User: The site on this target, the ATP-binding protein of an Actinomyces ABC transporter, features a phenylalanine on a helix. How does the nanobody meet it?

Target: MTSVLHLDDVCLHRGSHQILSHVTWSVTEGQHWVLLGPNGAGKTTISRIAAARLFPSSGTVDVLGERMGRVDVTELRPRIGLTSSALAQSVLESETVESVVLSASYGTIGVWREEYDDFDVERARALLGALGVEELADRRWGSLSSGERKRVEIARALMPDPELLILDEPASGLDVAGRELLLAALSEIISAPGSPTMVLVTHHLEEIPVGFTHALALREGMIAGQGPLEEVLTDEVMSTTFGLPLEVTVDRGRYAARGKDLLGVRSGRH

Starting nanobody: QVQLVESGGGLVQVGGSLRLSCVVSGSGADYKTMGWYRQAPGKRREMVADIFLRWLPLYAGSVKGRFTISRDNAKKTSYLQMNNVKPEDTGVYYCRLADGKTYWGQGTQVTVSS

Predicted starting complex, target first:
Amino acid sequence: MTSVLHLDDVCLHRGSHQILSHVTWSVTEGQHWVLLGPNGAGKTTISRIAAARLFPSSGTVDVLGERMGRVDVTELRPRIGLTSSALAQSVLESETVESVVLSASYGTIGVWREEYDDFDVERARALLGALGVEELADRRWGSLSSGERKRVEIARALMPDPELLILDEPASGLDVAGRELLLAALSEIISAPGSPTMVLVTHHLEEIPVGFTHALALREGMIAGQGPLEEVLTDEVMSTTFGLPLEVTVDRGRYAARGKDLLGVRSGRH
Amino acid sequence: QVQLVESGGGLVQVGGSLRLSCVVSGSGADYKTMGWYRQAPGKRREMVADIFLRWLPLYAGSVKGRFTISRDNAKKTSYLQMNNVKPEDTGVYYCRLADGKTYWGQGTQVTVSS
């Protein structure tokens, strides 16, 4: 049983403002976690800490068996796949989708490497296919919709064969069809032996692929609940987490949430 | 110095099975970039399988469904399981490691007899 991520009593401040307060969280191989909570709850901050891109103010962090502060992060980061808008913004609008994915093999952005072999090209196209966007391989980055870019970003993040993949709102901006195809692709990837451990950040229970095992719910920089999905994705924990009376339903491994008795709607009698 | 040593080749009857192994020594290279090529007499060396991404292995069309590539990172070893072999599978099988440079093993002969 191999540790992927271990945060012990992690706090983080920005000036006098506390972003995270006493966060303890452990991820082991075979677990796939969703990170839930309202905007401002600290989800992005935790994901950046987990990606070895941000140090905590106090507490300890181990990522893929390496203690943050004792490891050369340039050796650790290639083992972690991260989708982020900052990396996407540095991609030239004229780059082909294939080139965007290929460049991730060697830690570059765009076509910095003079030459790629046949295997590199086959892998890039196979990854685009796994995310349902192989047809876009020859398109220019600038011509893609936001949803198409998010799929390509995931393919790019997978190209170096990471051990840990962190997905920041991967279904954001997708219609129902795009969302469902993406979630199906993620479910298929995690079912394959040797796939990376996944951490998925989202606001929406409907965006959790089948096959995810655990949830971390955050509110105001603190853990509101953590553990197996079925123990965290409950009316009580979700209502506390989001600050709203919620009903949680599950059907064939898929979760959904809706408001409960809002806006003066009366149950029962007239 | 990085070294690749193939083993497991030999004579096998049509429809039979054979398992090839490749051990990487002299570390410093990223053994994740392992693959298998083969070369029949008078022909170009051709790709057989690639296991760079453990969860998404790639295969030449002629071997798909019959061959399986795998690797054991702890043992720094790549395996090629060859099932239902055919005469056209005859050739020298080479292990390949790509990590900034391309490294090849010396090859192991596979001969499929009818």

Expert: Structures and outcomes here all come from computation, not measurement. Numbering sequentially along each chain, that residue is Phe119, initially touched by the binder's Tyr37, Met47, Asp50 and Arg96. The binder's CDR2 lies along target Arg123 and Leu127 and reaches Asp161. Each trial is compared with the reference, the best design so far.

User: What does L53N+P57I do in CDR2?

Expert: It ranks higher and becomes the reference. Leu53 lies against target Arg123, Leu127 and Asp161; Asn53 gives up Leu127 but hydrogen-bonds to Arg123 and the Leu158 backbone. Position 57 makes no lasting contact either way. The pose also shifts, drawing binder Tyr37 and Met47 off Phe119, so neither mutation can take sole credit.

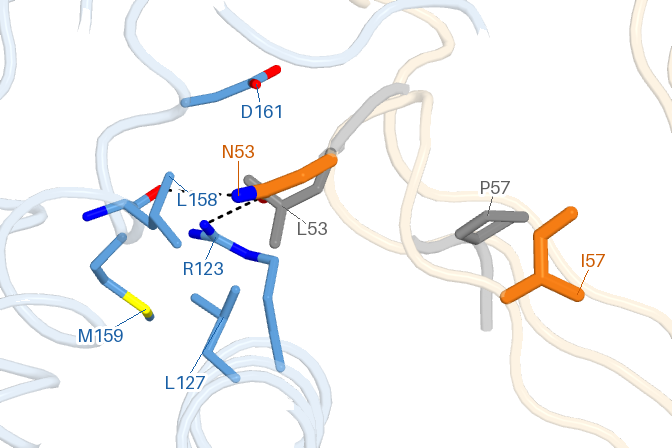
L53N+P57I near target Arg123, Leu158 and Asp161, with old side chains gray, new ones orange and target residues blue. In every panel, a dashed line is a polar contact in that particular model; only those that persist from model to model count as bonds in the text.

User: And T33L, in CDR1?

Expert: It is predicted to be very harmful. Thr33 touches target Phe119, whereas with leucine the nanobody has no reliable placement. Extra hydrophobicity alone apparently does not suit this spot.

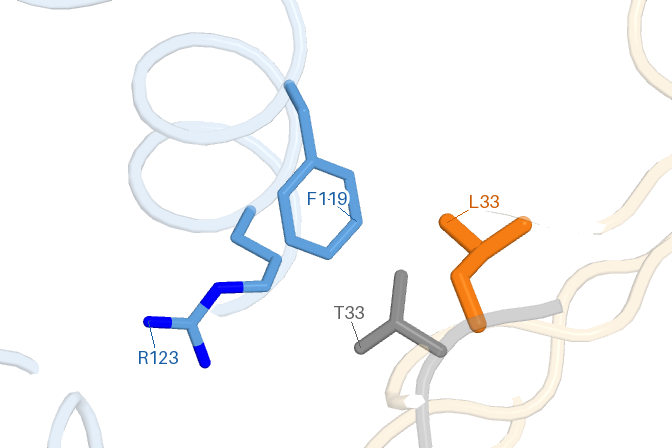
T33L beside target Phe119 and Arg123.

User: What about F52I+N53Y in CDR2?

Expert: The pair ranks lower. Phe52 spans target Phe119, Glu122, Arg123 and Ala126, while Ile52 reaches only Arg123. Tyr53 keeps the Arg123 hydrogen bond, adds Leu127 and bonds to the backbone of Met159 instead of Leu158. Losing the broad ring at 52 may be the cost, though it is not isolated.

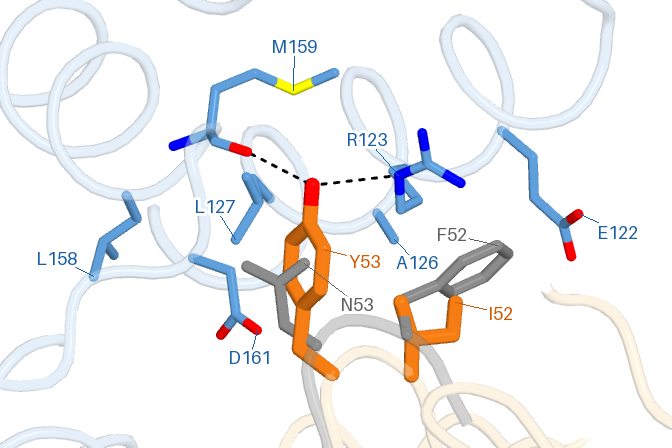
F52I+N53Y near target Glu122, Arg123, Leu127 and Met159.

User: How does L56S+L97F fare, across CDR2 and CDR3?

Expert: It is predicted to bind much worse, and no dependable pose emerges. Leu56 covers target Ala126, Leu127 and Ala130, a nonpolar patch ill suited to serine, while Leu97 only grazes Phe119. Either mutation could be responsible.

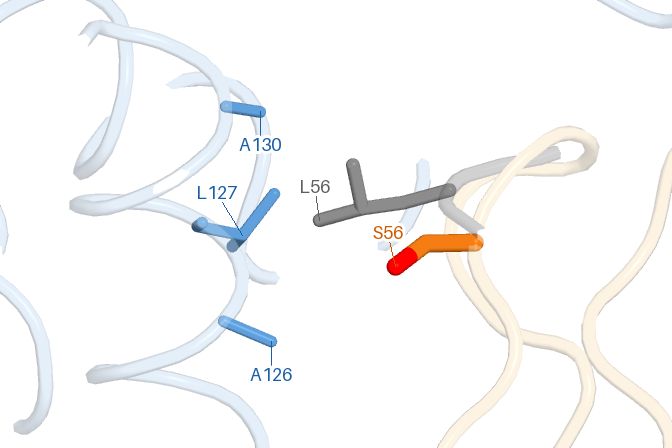
L56S beside target Ala126, Leu127 and Ala130.

User: And N53M?

Expert: This ranks lower. Methionine touches target Arg123, Met159 and Asp161 but lacks asparagine's hydrogen bonds. It also misses Leu127, so its packing may be too poor to compensate.

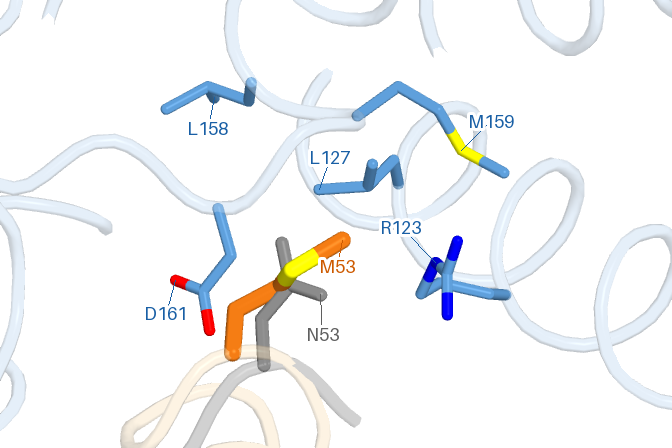
N53M among target Arg123, Leu158, Met159 and Asp161.

User: What happens with D50E in CDR2?

Expert: It is predicted to be harmful. Asp50 touches target Phe119 while sitting near the similarly charged Glu122. Glutamate keeps that likely repulsion and loses the Phe119 contact.

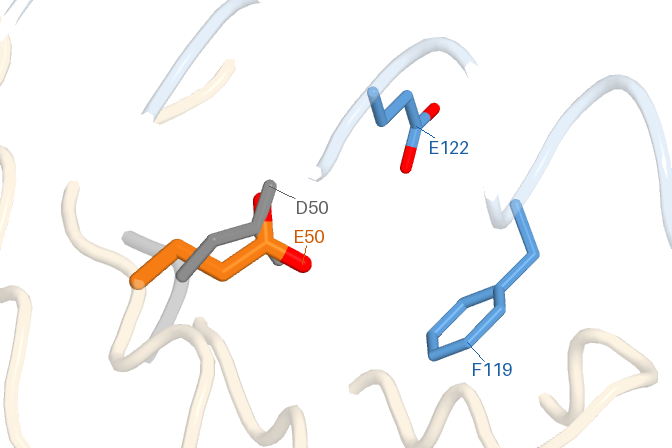
D50E near target Phe119 and Glu122.

User: And D50W+T102Y, which also changes CDR3?

Expert: The variant is predicted to bind worse. Trp50 keeps target Phe119 and removes the charge near Glu122. Thr102 only brushes Asp117, whereas Tyr102 reaches Glu115, Tyr116 and Phe119. Binder Met47 gains contact with Glu122, but binder Arg96 loses its salt bridge there, which may outweigh the new packing.

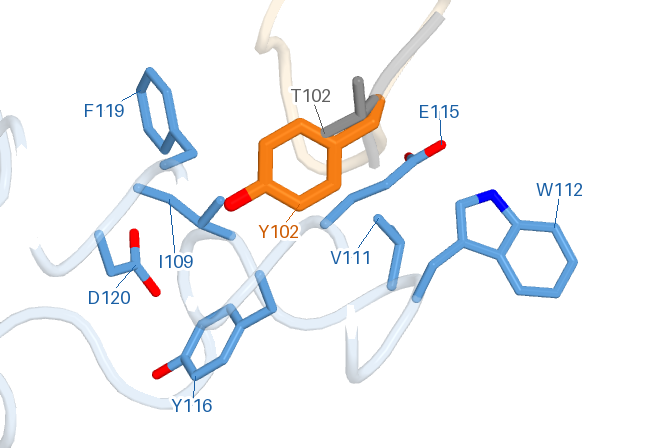
T102Y near target Glu115, Tyr116 and Phe119, with the old binder laid onto the new pose.

User: What about R54K+W55I in CDR2?

Expert: It ranks far lower, with no trustworthy pose. In the reference, Arg54 forms a salt bridge with target Asp161, and Trp55 fills a pocket lined by Leu127, Leu158, Ile189 and the Gly194 to Pro196 loop. Lysine keeps the charge but offers fewer hydrogen bonds, and isoleucine is much smaller than tryptophan. Either could matter.

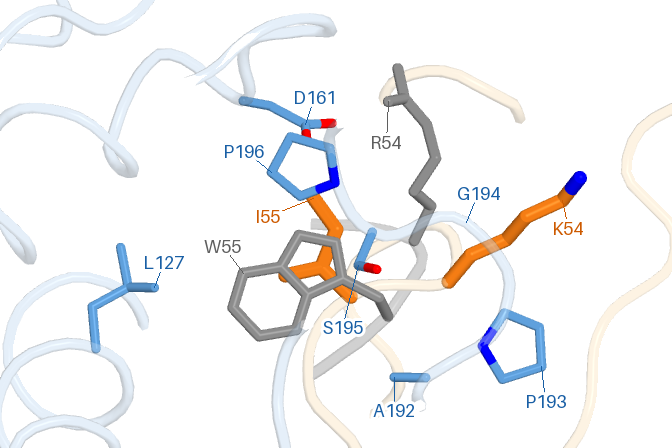
R54K+W55I near target Leu127, Asp161 and Pro196, with the variant laid onto the earlier design's pose.

User: How does T33Y do?

Expert: It is predicted to bind much better and becomes the reference. Tyr33 keeps threonine's contact with target Phe119 and extends to Arg123. Backbone hydrogen bonds appear from binder Phe52 to Arg123 and binder Arg54 to Asp161, and binder Trp55 gains Ala130. Given leucine's result, a flat ring with a polar tip seems to matter more than bulk.

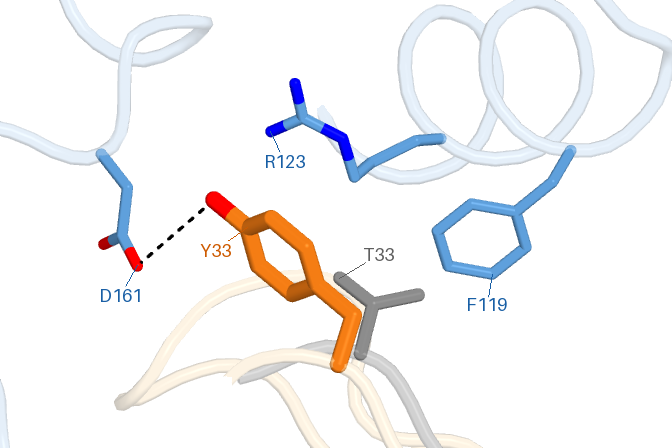
T33Y near target Phe119, Arg123 and Asp161.

User: And R54G?

Expert: It is predicted to be very harmful, leaving the pose uncertain. Arg54 holds target Asp161 through a salt bridge, packing and hydrogen bonds involving the backbones. Glycine removes the side chain and may loosen the loop too.

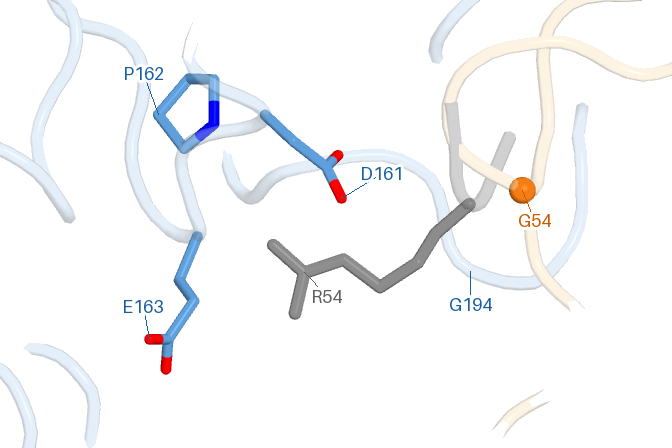
R54G near target Asp161, Pro162 and Glu163.

User: What does N53L do?

Expert: Restoring leucine ranks higher, giving a new reference. It trades the hydrogen bonds to target Arg123 and Leu158 for packing against Arg123 and Leu127, still touching Asp161. Binder Tyr33 now meets Asp161, and binder Thr102 hydrogen-bonds to Asp117. The first trial's gain may therefore have come from Ile57, or the preference at 53 may depend on Tyr33.

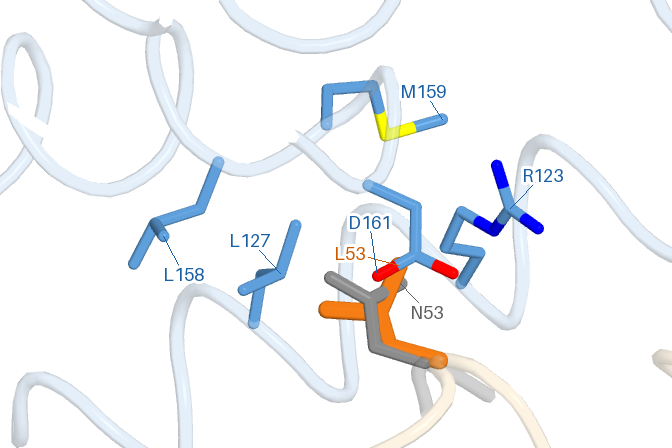
N53L among target Arg123, Leu127, Leu158 and Asp161.

User: And Y33L+F52E?

Expert: Together they rank far lower. Leu33 keeps target Phe119 but loses Arg123 and tyrosine's hydrogen bond to Asp161. Glu52 retains the backbone bond to Arg123, yet gives up packing against Phe119 and Arg123 and brings negative charge near Glu122. Both plausibly contribute.

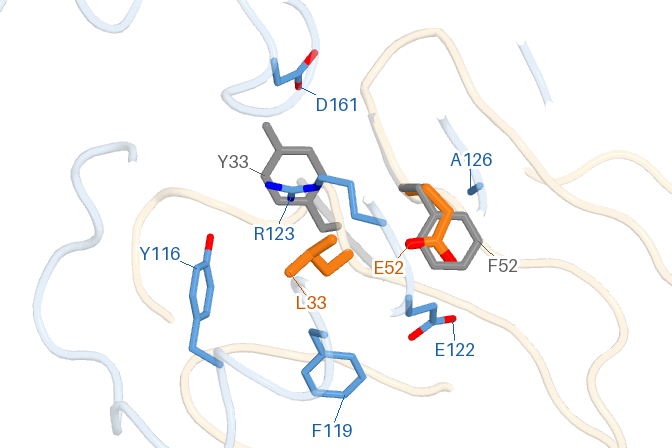
Y33L+F52E near target Phe119, Glu122, Arg123 and Asp161.

User: What about T102I?

Expert: It is predicted to bind much worse. Isoleucine cannot make threonine's hydrogen bond to target Asp117 and merely skims Glu115, Asp117 and Asp120. Binder Phe52 also loses its backbone bond to Arg123. This acidic edge seems to prefer a small polar partner.

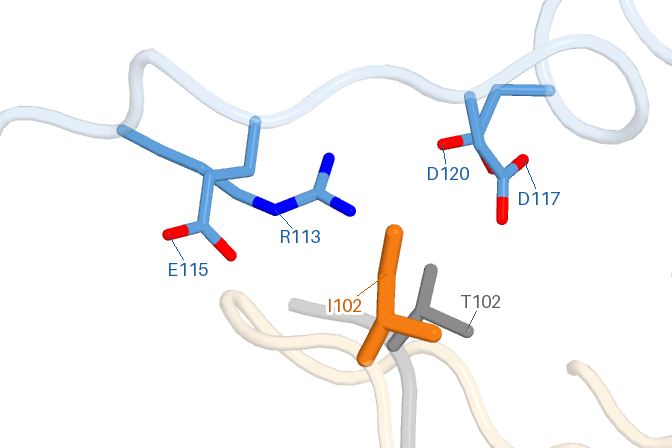
T102I near target Glu115, Asp117 and Asp120, with the old binder laid onto the new pose.

User: And R54W?

Expert: It ranks far lower, without a credible pose. Tryptophan offers bulk but no charge to replace arginine's salt bridge with target Asp161, and arginine also bonds to the Asp161 and Pro162 backbones. As with glycine, losing that network is the likely cause.

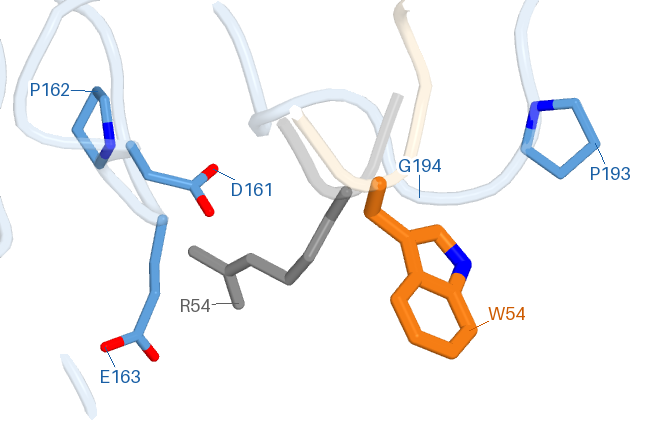
R54W near target Asp161, Pro162 and Pro193.

User: How does L56I fare?

Expert: It is predicted to be very harmful. Leu56 touches target Ala126 and Leu127, but Ile56 keeps only Leu127. Binder Leu53 loses Arg123, and binder Thr102 loses its Asp117 bond. Branching closer to the backbone may disturb how the loop sits.

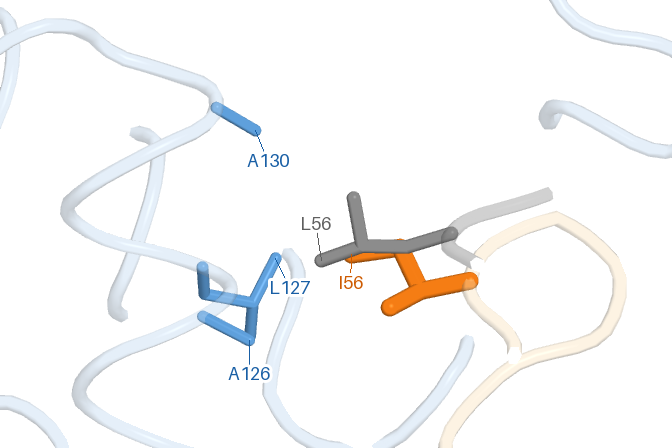
L56I beside target Ala126, Leu127 and Ala130.

User: And L58D, in CDR2?

Expert: This ranks lower. Leu58 rests against target Ala126, while aspartate finds no stable partner, probably because a short charged side chain gains little from a methyl group.

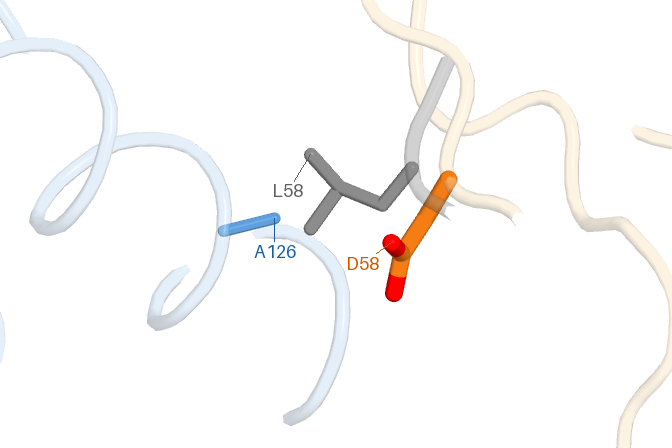
L58D beside target Ala126.

User: Which design comes out best overall?

Expert: The reference set by N53L, which differs from the start by T33Y+P57I. It is predicted to bind much better than the start, with a confidently modelled interface.

Final nanobody: QVQLVESGGGLVQVGGSLRLSCVVSGSGADYKYMGWYRQAPGKRREMVADIFLRWLILYAGSVKGRFTISRDNAKKTSYLQMNNVKPEDTGVYYCRLADGKTYWGQGTQVTVSS

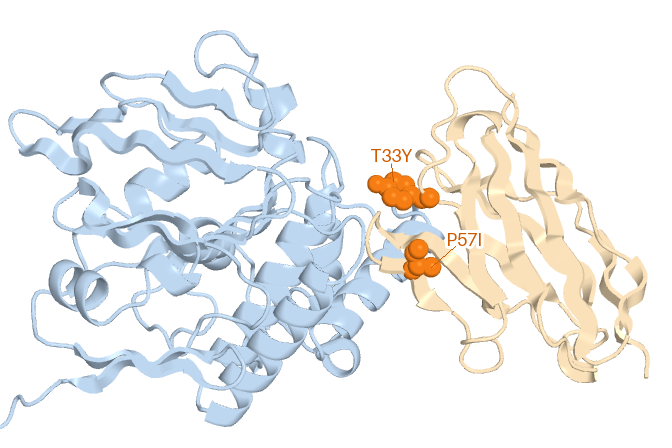
The final complex, with the target pale blue, the binder pale orange and side chains that differ from the start as orange spheres.

User: What does this target want from a binder?

Expert: The predictions favor aromatic rings over target Phe119 and Arg123, supplied by binder Tyr33 and Phe52, with the tyrosine also bonding to Asp161. They favor Arg54 against Asp161, leucines at 53, 56 and 58 along the helix bearing Ala126 and Leu127, and a small hydrogen-bonding Thr102 at Asp117. Binder Trp55 fills the hydrophobic pocket, although neither it nor Phe52 is changed alone.

The predictions disfavor leucine at binder position 33, glycine or tryptophan at 54, isoleucine at 56 or 102, and new acidic side chains facing target Glu122 or Ala126.